Fitting an antibody to a helical face of ExbD

This site on ExbD, a biopolymer transporter protein from the Bacteroidota/Chlorobiota group, mixes greasy side chains with acids, bases and amides on a mostly helical surface. The problem for a binder is to cover the nonpolar parts without cutting the polar groups off from water and leaving them unpaired.

The target sequence, which may be one domain of the protein, is: MESTSEMQRGVENPDIIDLITPDPTSGEVVLLIIEERPWGSDKNQLVQFDEKLNRYLAYILDGFLGRQYPQYENTPVRIQIDCVDEPTDERSLRFLEGVGMVCEQNGIGFRVRTV

The starting antibody Fv is: VH: QVQLVQSGAEVKKPGSSVKVSCKASGYNFPPFIIHWVRQAPGQGLEWIGYIALLNDVTEYNQKFKDKATITADESTNTAYMELSSLRSEDTAVYYCARFFANASYWGQGTLVTVSS VL: DIQMTQSPSTLSASVGDRVTITCSASSSVYLLHWYQQKPGKAPKLLIYTASKLQSGVPARFSGSGSGTEFTLTISSLQPDDFATYYCHQYYISLWTFGQGTKVEVK

A model of the two together, with the target as the first chain:
């Protein structure tokens, strides 16, 4: 990580939170993950998601979100994946089910949305 | 609750090979990057490599690239590590492990002893 | 590759002592964890993401640090705390461990 890299949003870059935005309908702050590749299209996709989600969960659970954005300190949090197609393959579905369980156990919302 | 259960201890002669298994059980999620870690007697933890059970992606520590072969059987949620051309310095406890979202899971360890 | 160096390699201490272990990384690390390991047992996670206590870990354990310098502290050493401690990080699922710090009876 010593070399400068171009900061791009997306699952392939675990170093950033792609977007942080409030959802006035639910009252949650949403940490958005952007996936522009179809589900199952890249053999590395789920490994990259594993790392990206670990970074998001760490950012929330270590309290960094609340320190960086004090207005969200007591705001419920949702992780959301915005993707280009519905996940229908068994491997992606099993992965997403596990993520949902971990989020629930930690009081974090979880949603997958096709856009 | 995820559990990682490894195969039993092995005693091997130099020049032979050994295959250690690591079965993931419990609710089966999340699937599954399984790491292998070695610990020689009296020494620290060394990362060997991983396999993603879902899509057969592997990565290796360069030190072990010619020593270890990591494979998996997705249908049984089992990872395998084969060590080839065993030497006495390969004597170690070998662990499988997983880390995800503030949770760490380790197998009980498999002692591989290489002696003539 | 990131290299992780722990200090000290061995530490002699008595029950009740404050114990401090450091972990230095060759470049910035975000996902740093601390493990305790006793002989014949697998490592046990104590602290995740530098400072958060794992469930069931006594409050005498604490972690701090960011970037390249991290510290594990045991505020008042207990008999159960004589063990070896490892820092651990990962990036794109590549794992790195420090060489370990053995805490032993003075």
């Amino acid at each position: 990580m010593e070399s400068t890299s171009e900061m791009q949003r997306g699952v392939e870059n675990p170093d950033i939170i792609d977007l942080i935005t409030p959802d006035p309908t639910s009252g949650e702050v949403v940490l958005l993950i952007i996936e522009e590749r179809p589900w199952g299209s890249d053999k590395n996709q789920l490994v990259q998601f594993d790392e990206k989600l670990n970074r998001y969960l760490a950012y929330i659970l270590d309290g960094f979100l609340g320190r960086q954005y004090p207005q969200y300190e007591n705001t419920p949090v949702r992780i959301q994946i915005d993707c280009v197609d519905e996940p229908t393959d068994e491997r992606s579905l099993r992965f997403l089910e596990g993520v949902g369980m971990v989020c629930e156990q930690n009081g974090i919302g979880f949603r997958v949305r096709t856009v | 609750q995820v559990q990682l259960v490894q195969s039993g201890a092995e005693v091997k002669k130099p020049g032979s090979s050994v295959k250690v298994s690591c079965k993931a059980s419990g609710y089966n999620f999340p699937p599954f990057i399984i790491h292998w870690v070695r610990q020689a007697p009296g020494q620290g933890l060394e990362w060997i490599g991983y396999i993603a059970l879902l899509n057969d992606v592997t990565e290796y520590n360069q030190k072990f690239k010619d020593k270890a072969t990591i494979t998996a059987d997705e249908s049984t949620n089992t990872a395998y590590m084969e060590l080839s051309s065993l030497r006495s310095e390969d004597t170690a406890v070998y662990y499988c492990a997983r880390f995800f979202a503030n949770a760490s899971y380790w197998g009980q360890g498999t002692l591989v002893t290489v002696s003539s | 590759d990131i290299q992780m160096t722990q200090s000290p390699s061995t530490l002699s201490a008595s029950v009740g002592d404050r114990v401090t272990i450091t972990c230095s990384a060759s470049s910035s690390v975000y996902l740093l964890h601390w493990y305790q390991q006793k002989p014949g047992k697998a490592p046990k996670l104590l602290i995740y993401t530098a400072s958060k206590l794992q469930s069931g870990v006594p409050a005498r354990f604490s972690g701090s640090g960011s970037g390249t310098e991290f510290t594990l502290t045991i505020s008042s050493l207990q008999p159960d705390d004589f063990a070896t401690y490892y820092c651990h990080q990962y990036y794109i699922s590549l794992w790195t461990f420090g060489q370990g710090t053995k805490v032993e009876v003075k």

The structures and binding changes all come from a computer model's assessment of each interface, not from measurement. Antibody residues are always marked heavy or light and numbered sequentially along each chain, so unmarked residues belong to the target. Each variant is built on and compared with the parent, the best design so far.

The first variant is heavy Ala101→Pro/light Tyr91→Phe. The alanine, in CDR-H3, rests against target Leu57 and hydrogen-bonds to Asn54 through its backbone, while the tyrosine touches Pro14 and bonds to Asp15. Of the two designs, the parent is predicted to be by far the better binder. The variant cannot be placed reliably on the target. Proline lacks a backbone NH and phenylalanine lacks a hydroxyl, so either change could cost a hydrogen bond.

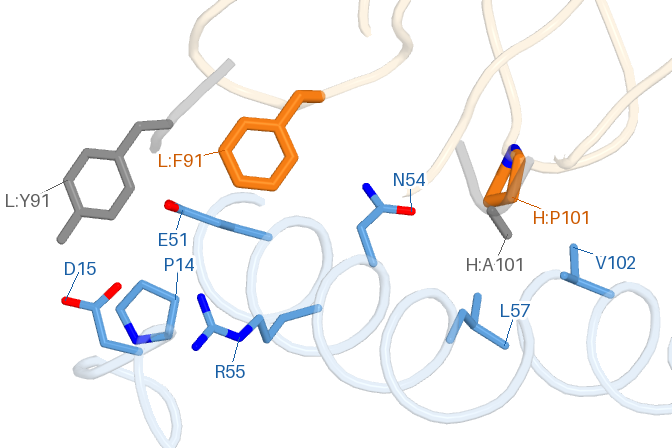
Heavy Ala101→Pro/light Tyr91→Phe near target Pro14, Asp15, Asn54 and Leu57, with old side chains gray, new ones orange and target residues blue. These views use one predicted model apiece and draw its polar contacts as dashes; some don't hold up in repeat predictions, and the text doesn't count them.

Heavy Pro30→His/heavy Ala101→Ser changes the same alanine along with a CDR-H1 proline that has no lasting contact. Affinity is estimated to be close to the parent's, and the parent stays. The histidine finds no steady partner, the serine keeps the backbone bond to Asn54 but leaves Leu57, and heavy Phe29 picks up Val102. These small shifts may cancel out.

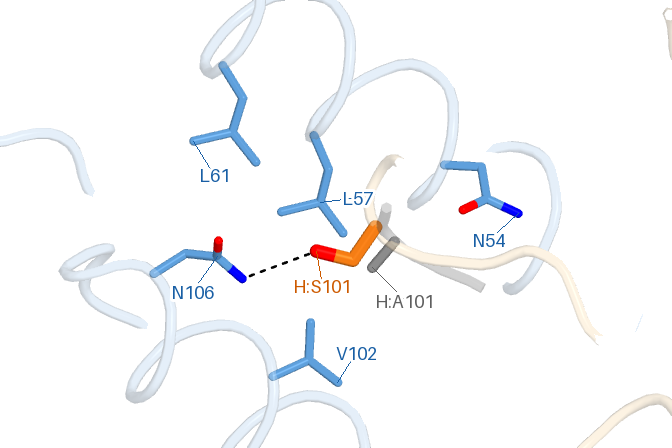
Heavy Ala101→Ser beside target Asn54, Leu57 and Val102.

In heavy Asn55→Phe/light Trp95→Asn, the original asparagine bonds from CDR-H2 to the backbone of target Lys43, and the tryptophan has no steady hold on the target. With these changes, the binder is predicted to fall far short of the parent. No dependable binding arrangement emerges. A ring may be too bulky beside Lys43, or the tryptophan may support the antibody's own loops.

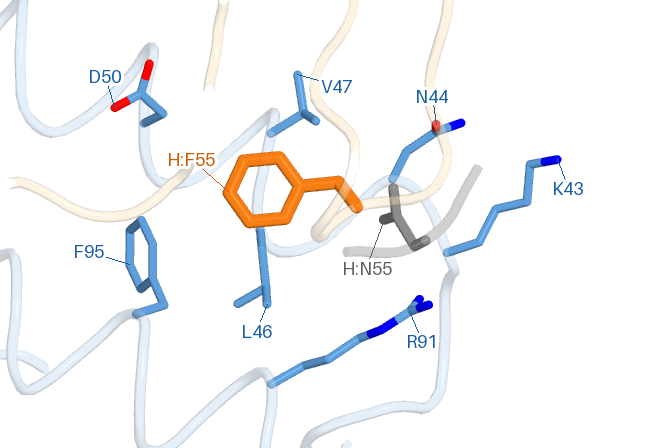
Heavy Asn55→Phe near target Lys43, Asn44 and Val47.

Heavy Asn55→Pro/heavy Val57→Asp replaces that asparagine and a valine that leans on Lys43. The parent is the better predicted binder. The aspartate forms a salt bridge with target Arg91, but the proline makes no lasting contact and heavy Ala101 slips off Leu57. The new charge pair apparently does not repay what is lost.

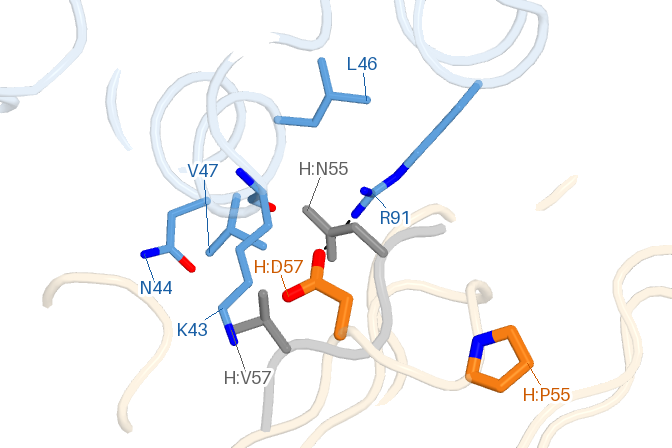
Heavy Asn55→Pro/heavy Val57→Asp with target Lys43, Val47 and Arg91.

Next comes heavy Phe100→Asp/light Tyr91→Arg. The phenylalanine lies against target Asp50, Asn54 and Val102, and the tyrosine meets Pro14 and Asp15. Estimated affinity is far below the parent's, and the modelled complex is too uncertain to read contacts from. Trading a large ring for an acid beside Asp50 is a likely cause, although the arginine may contribute.

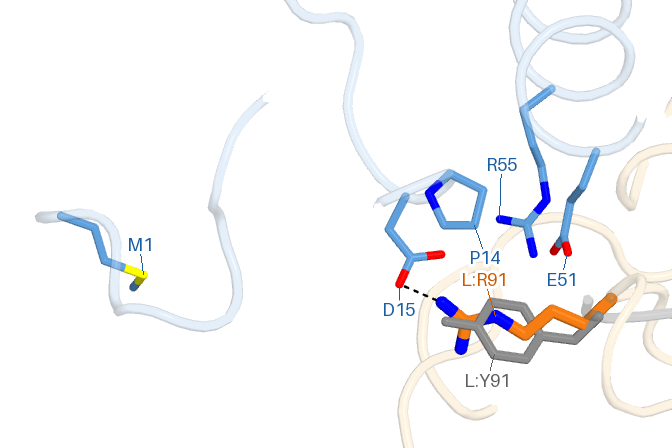
Light Tyr91→Arg near target Pro14, Asp15, Glu51 and Arg55.

Heavy Pro31→Asp/light Tyr30→Trp alters a proline that grazes target Phe95 and a CDR-L1 tyrosine lying on Arg55. The binder is expected to underperform the parent. The tryptophan keeps Arg55 and adds Tyr59, heavy Pro30 reaches Phe95, and the aspartate brushes Leu46 and Phe95. Putting a charge beside those nonpolar side chains may outweigh the added packing.

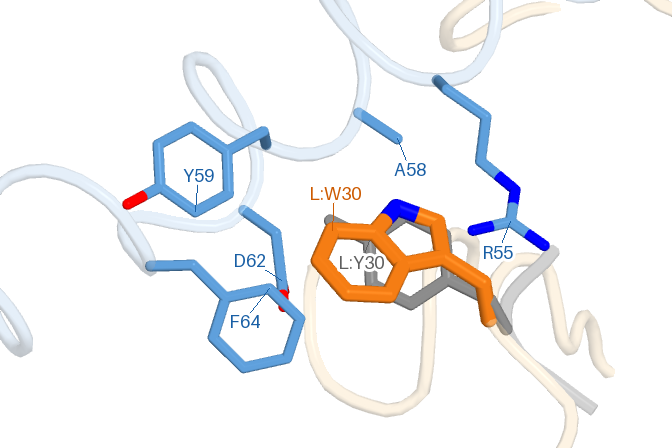
Light Tyr30→Trp beside target Arg55, Tyr59 and Phe64.

Heavy Leu54→Tyr/light Tyr30→Phe changes the same tyrosine and a CDR-H2 leucine whose backbone bonds to target Arg91. Of the two designs, the variant is predicted to bind better, and it becomes the parent. Heavy Tyr54 keeps the backbone bond, lies along Arg91 and Arg94, and hydrogen-bonds to Arg94. Light Phe30 touches Arg55 and Phe64, and heavy Phe100 gains Leu53. Aromatic rings suit arginine's long, flat-ended side chain, which may explain the gain, but neither change is tested alone.

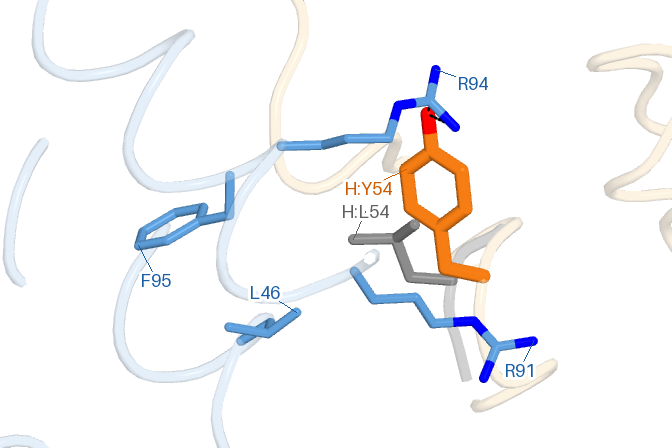
Heavy Leu54→Tyr with target Arg91, Arg94 and Phe95.

Heavy Asn55→Ser/light Leu31→Ile swaps the asparagine bonded to the Lys43 backbone and a leucine resting on Arg55. Affinity is estimated to be higher than the parent's, so both changes carry forward. The serine only skims Lys43, whereas the isoleucine spans Asn54, Arg55 and Ala58. Heavy Phe100 adds Val99 and light Tyr48 meets Leu61, though CDR-L3 loses hydrogen bonds to Asp15 and Glu51. Branching nearer the backbone may let isoleucine sit more snugly on this helix, but the serine could also matter.

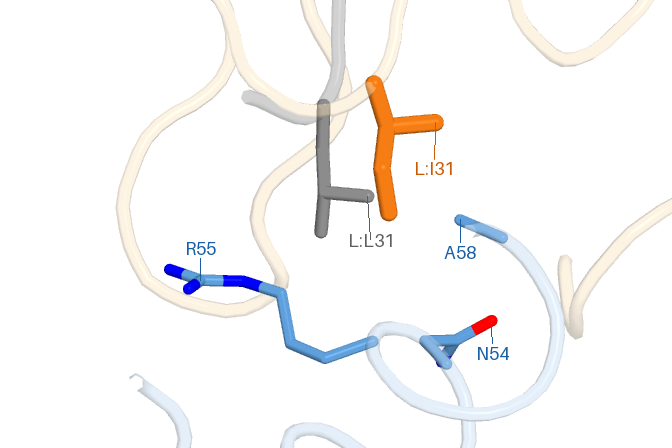
Light Leu31→Ile beside target Asn54, Arg55 and Ala58.

In heavy Phe29→Met/light Tyr90→Gly, the outgoing phenylalanine is in faint contact with target Arg94 and Gly98, and the tyrosine sits against Asn54. With these changes, the binder is predicted to trail the parent by a wide margin. The methionine reaches Val102, but the glycine holds nothing, and other light-chain contacts with Glu51, Asn54 and Ala58 disappear. That spread suggests the tyrosine helps seat the light chain.

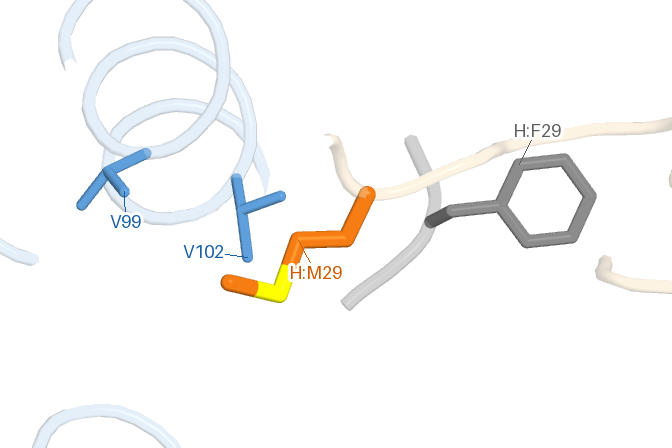
Heavy Phe29→Met near target Val99 and Val102, with the parent overlaid on the variant's pose.

Heavy Tyr50→Glu/heavy Ser55→Ala changes residues that only just reach target Val47 and Lys43, respectively. The prediction favors the parent. The alanine still skims Lys43, the glutamate has no steady partner, and light Tyr91 regains its bond to Asp15. The contacts do not explain the drop, though another acid facing a helix that carries Asp50 and Glu51 could be unfavorable.

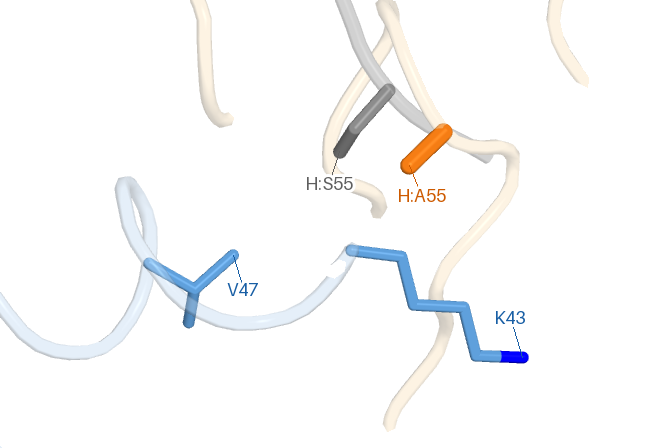
Heavy Ser55→Ala with target Lys43 and Val47.

Heavy Phe32→Trp/heavy Phe100→Tyr enlarges two rings. The first rests on target Phe95, and the second is by now surrounded by Asp50, Leu53, Asn54, Leu57, Val99 and Val102. Computed affinity is much lower than the parent's, with no trustworthy placement on the target. The largely nonpolar pocket may have no room for a hydroxyl, or the tryptophan may crowd Phe95.

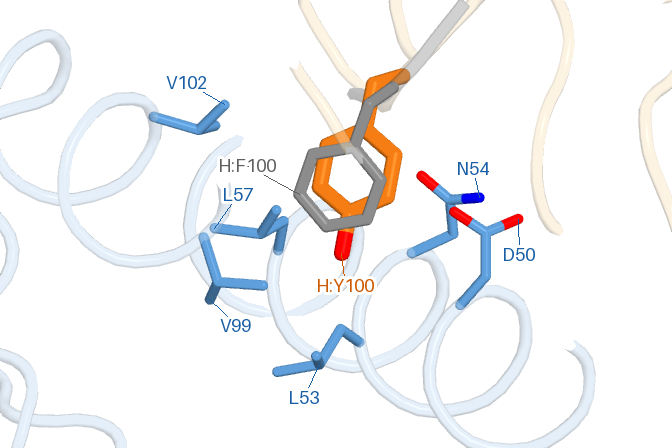
Heavy Phe100→Tyr among target Asp50, Leu53, Asn54, Leu57, Val99 and Val102.

Heavy Tyr50→Leu/heavy Asn102→Ser replaces the tyrosine grazing Val47 and a CDR-H3 asparagine bonded to target Asn106. The variant is predicted to outbind the parent and takes its place. The leucine has no lasting contact, while the serine bonds to both Gln105 and Asn106. The backbone bond to Asn54 passes from heavy Ala101 to heavy Phe99, and light Phe30 gains Asp15. On the other hand, some light-chain packing is lost and heavy Glu59 approaches the like-charged Glu51. The shorter serine may fit the neighboring amides better, although its effect cannot be separated from the leucine's.

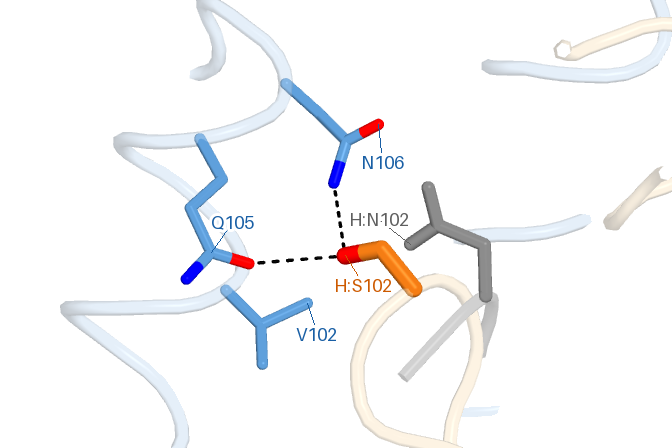
Heavy Asn102→Ser beside target Val102, Gln105 and Asn106.

Heavy Tyr54→Lys/heavy Ser102→Asn removes the ring lying on target Arg91 and the serine bonded to Gln105 and Asn106. The parent is by far the better predicted binder, and the variant's position on the target is uncertain. Earlier parents carry heavy Asn102 and still dock in the models, so suspicion falls mainly on the lysine, which brings positive charge toward Arg91 and Arg94.

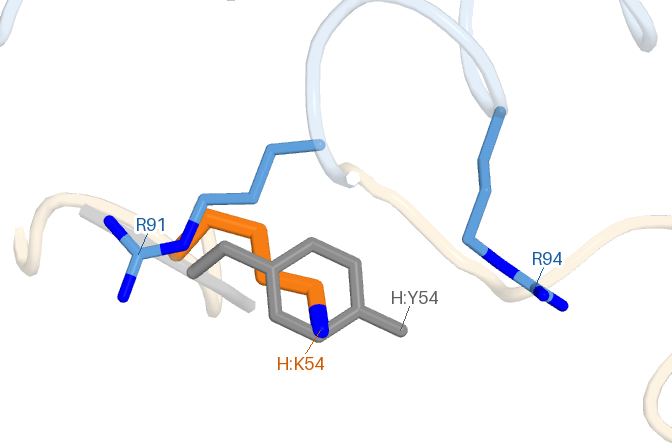
Heavy Tyr54→Lys near target Arg91 and Arg94.

In heavy Arg98→Ile/light Ile31→Thr, the original arginine forms a salt bridge with target Asp50, and the original isoleucine covers Asn54 and Ala58. Affinity is estimated to be far lower than the parent's. Heavy Ile98 makes no steady contact and light Thr31 retains only Ala58, while the backbone bond to Asn54 moves back to heavy Ala101. Leaving Asp50 without its polar partner is probably costly, and thinner light-chain packing may add to the loss.

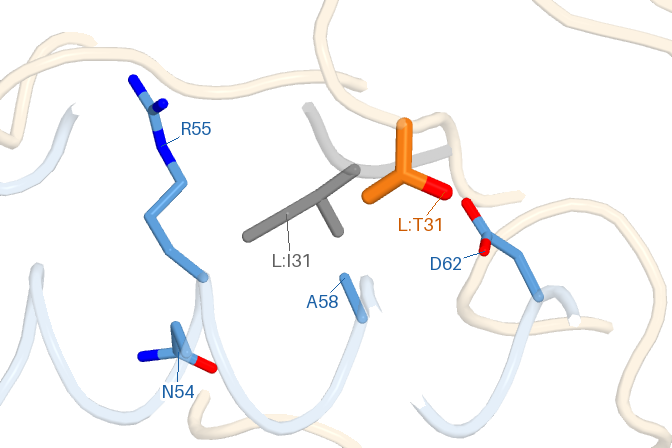
Light Ile31→Thr with target Asn54, Arg55 and Ala58.

Heavy Phe32→Ile/heavy Arg98→Tyr replaces the same salt-bridging arginine and the ring on target Phe95. With these changes, the binder is predicted to roughly match the parent, which is retained. The tyrosine hydrogen-bonds to Asp50, and the isoleucine touches Leu46, Val47, Asp50 and Phe95. CDR-H1 gathers around Phe95, while CDR-H2 lets go of Lys43 and Asn44. A neutral hydrogen bond can apparently stand in for the salt bridge, at least alongside this extra packing.

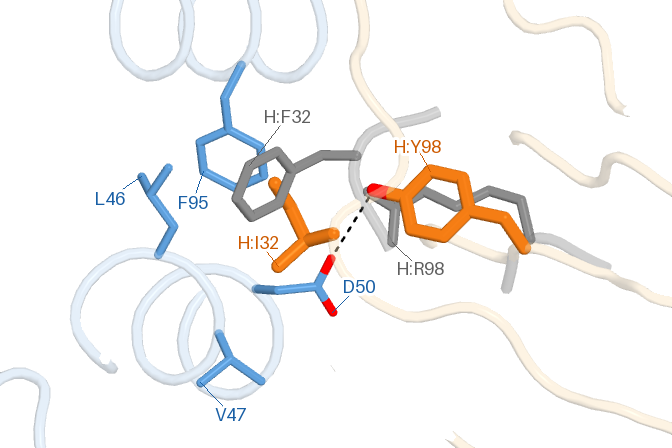
Heavy Phe32→Ile/heavy Arg98→Tyr near target Leu46, Val47, Asp50 and Phe95.

Light Tyr48→Ser/light Ala50→Glu changes a framework tyrosine that touches and bonds to target Asn106, plus a CDR-L2 alanine at the edge of Asp62. The prediction strongly favors the parent. The antibody shifts on the target, with light Ser48 and heavy Ser102 bonding to Asp62, the glutamate left without a partner, and heavy-chain contacts to Lys43 and Arg94 lost. Serine is probably too short to do the tyrosine's job, and Asp62 may repel the new acid.

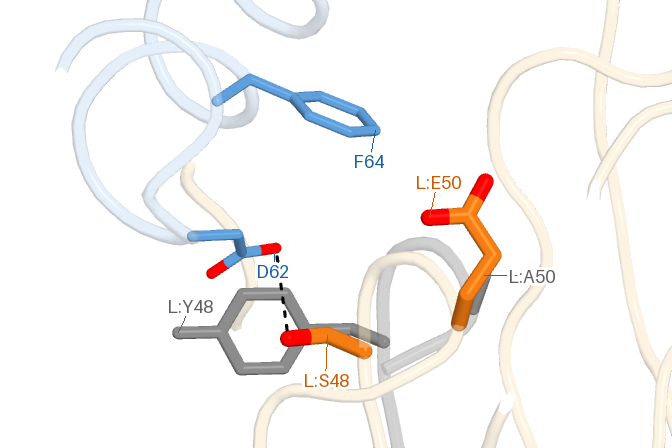
Light Tyr48→Ser/light Ala50→Glu near target Asp62 and Phe64, with the parent overlaid on the variant's pose.

Heavy Phe99→Tyr/light Ile31→Leu alters the residue whose backbone bonds to target Asn54 and the isoleucine on Asn54 and Ala58. Estimated affinity is far below the parent's. The antibody again moves, leaving the tyrosine just brushing Asn54 and the leucine on Arg55. Heavy Ala101 and light Tyr90 now bond to Asn54, but bonds to Lys43 and Gln105 break. Earlier parents tolerate light Leu31, so the added hydroxyl or the combination may account for the size of the drop.

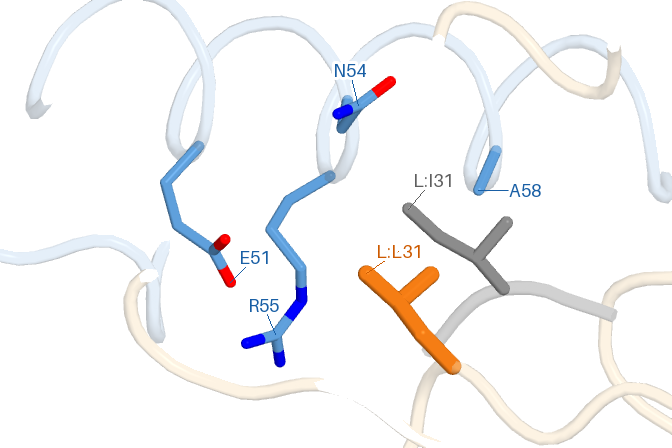
Light Ile31→Leu beside target Glu51, Asn54, Arg55 and Ala58.

The best design overall carries heavy Tyr50→Leu/heavy Leu54→Tyr/heavy Asn55→Ser/heavy Asn102→Ser and light Tyr30→Phe/light Leu31→Ile. It is predicted to bind far better than the starting antibody, and its interface is modelled with confidence.

Its sequence is: VH: QVQLVQSGAEVKKPGSSVKVSCKASGYNFPPFIIHWVRQAPGQGLEWIGLIALYSDVTEYNQKFKDKATITADESTNTAYMELSSLRSEDTAVYYCARFFASASYWGQGTLVTVSS VL: DIQMTQSPSTLSASVGDRVTITCSASSSVFILHWYQQKPGKAPKLLIYTASKLQSGVPARFSGSGSGTEFTLTISSLQPDDFATYYCHQYYISLWTFGQGTKVEVK

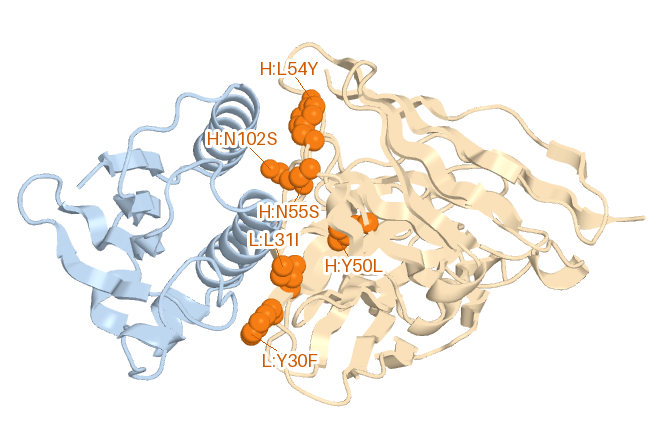
The whole final complex, with the target pale blue, the antibody pale orange and side chains that differ from the start as orange spheres.

For this target, the predictions favor a nonpolar ring at heavy Phe100, set among target Leu53, Leu57, Val99 and Val102, with polar partners around it. Asp50 wants a hydrogen-bond donor, either heavy Arg98 or a tyrosine there accompanied by heavy Ile32. Asn54 pairs with the CDR-H3 backbone, and Gln105 and Asn106 suit the small heavy Ser102, with light Tyr48 also holding Asn106.

Farther out, the favored designs lay aromatic rings on the arginines, heavy Tyr54 on Arg91 and light Phe30 on Arg55. They also keep a branched light Ile31 against Asn54 and Ala58, a small heavy Ser55 by Lys43, a nonpolar heavy Phe32 on Phe95, and light Tyr90 at Glu51.

The predictions argue against putting charges beside nonpolar patches, adding like charges near the target's arginines or acids, placing proline at heavy Ala101, adding hydroxyls to the CDR-H3 phenylalanines, and shrinking light Tyr48 or light Tyr90. Since the changes all come in pairs, each of these single-position preferences remains an inference.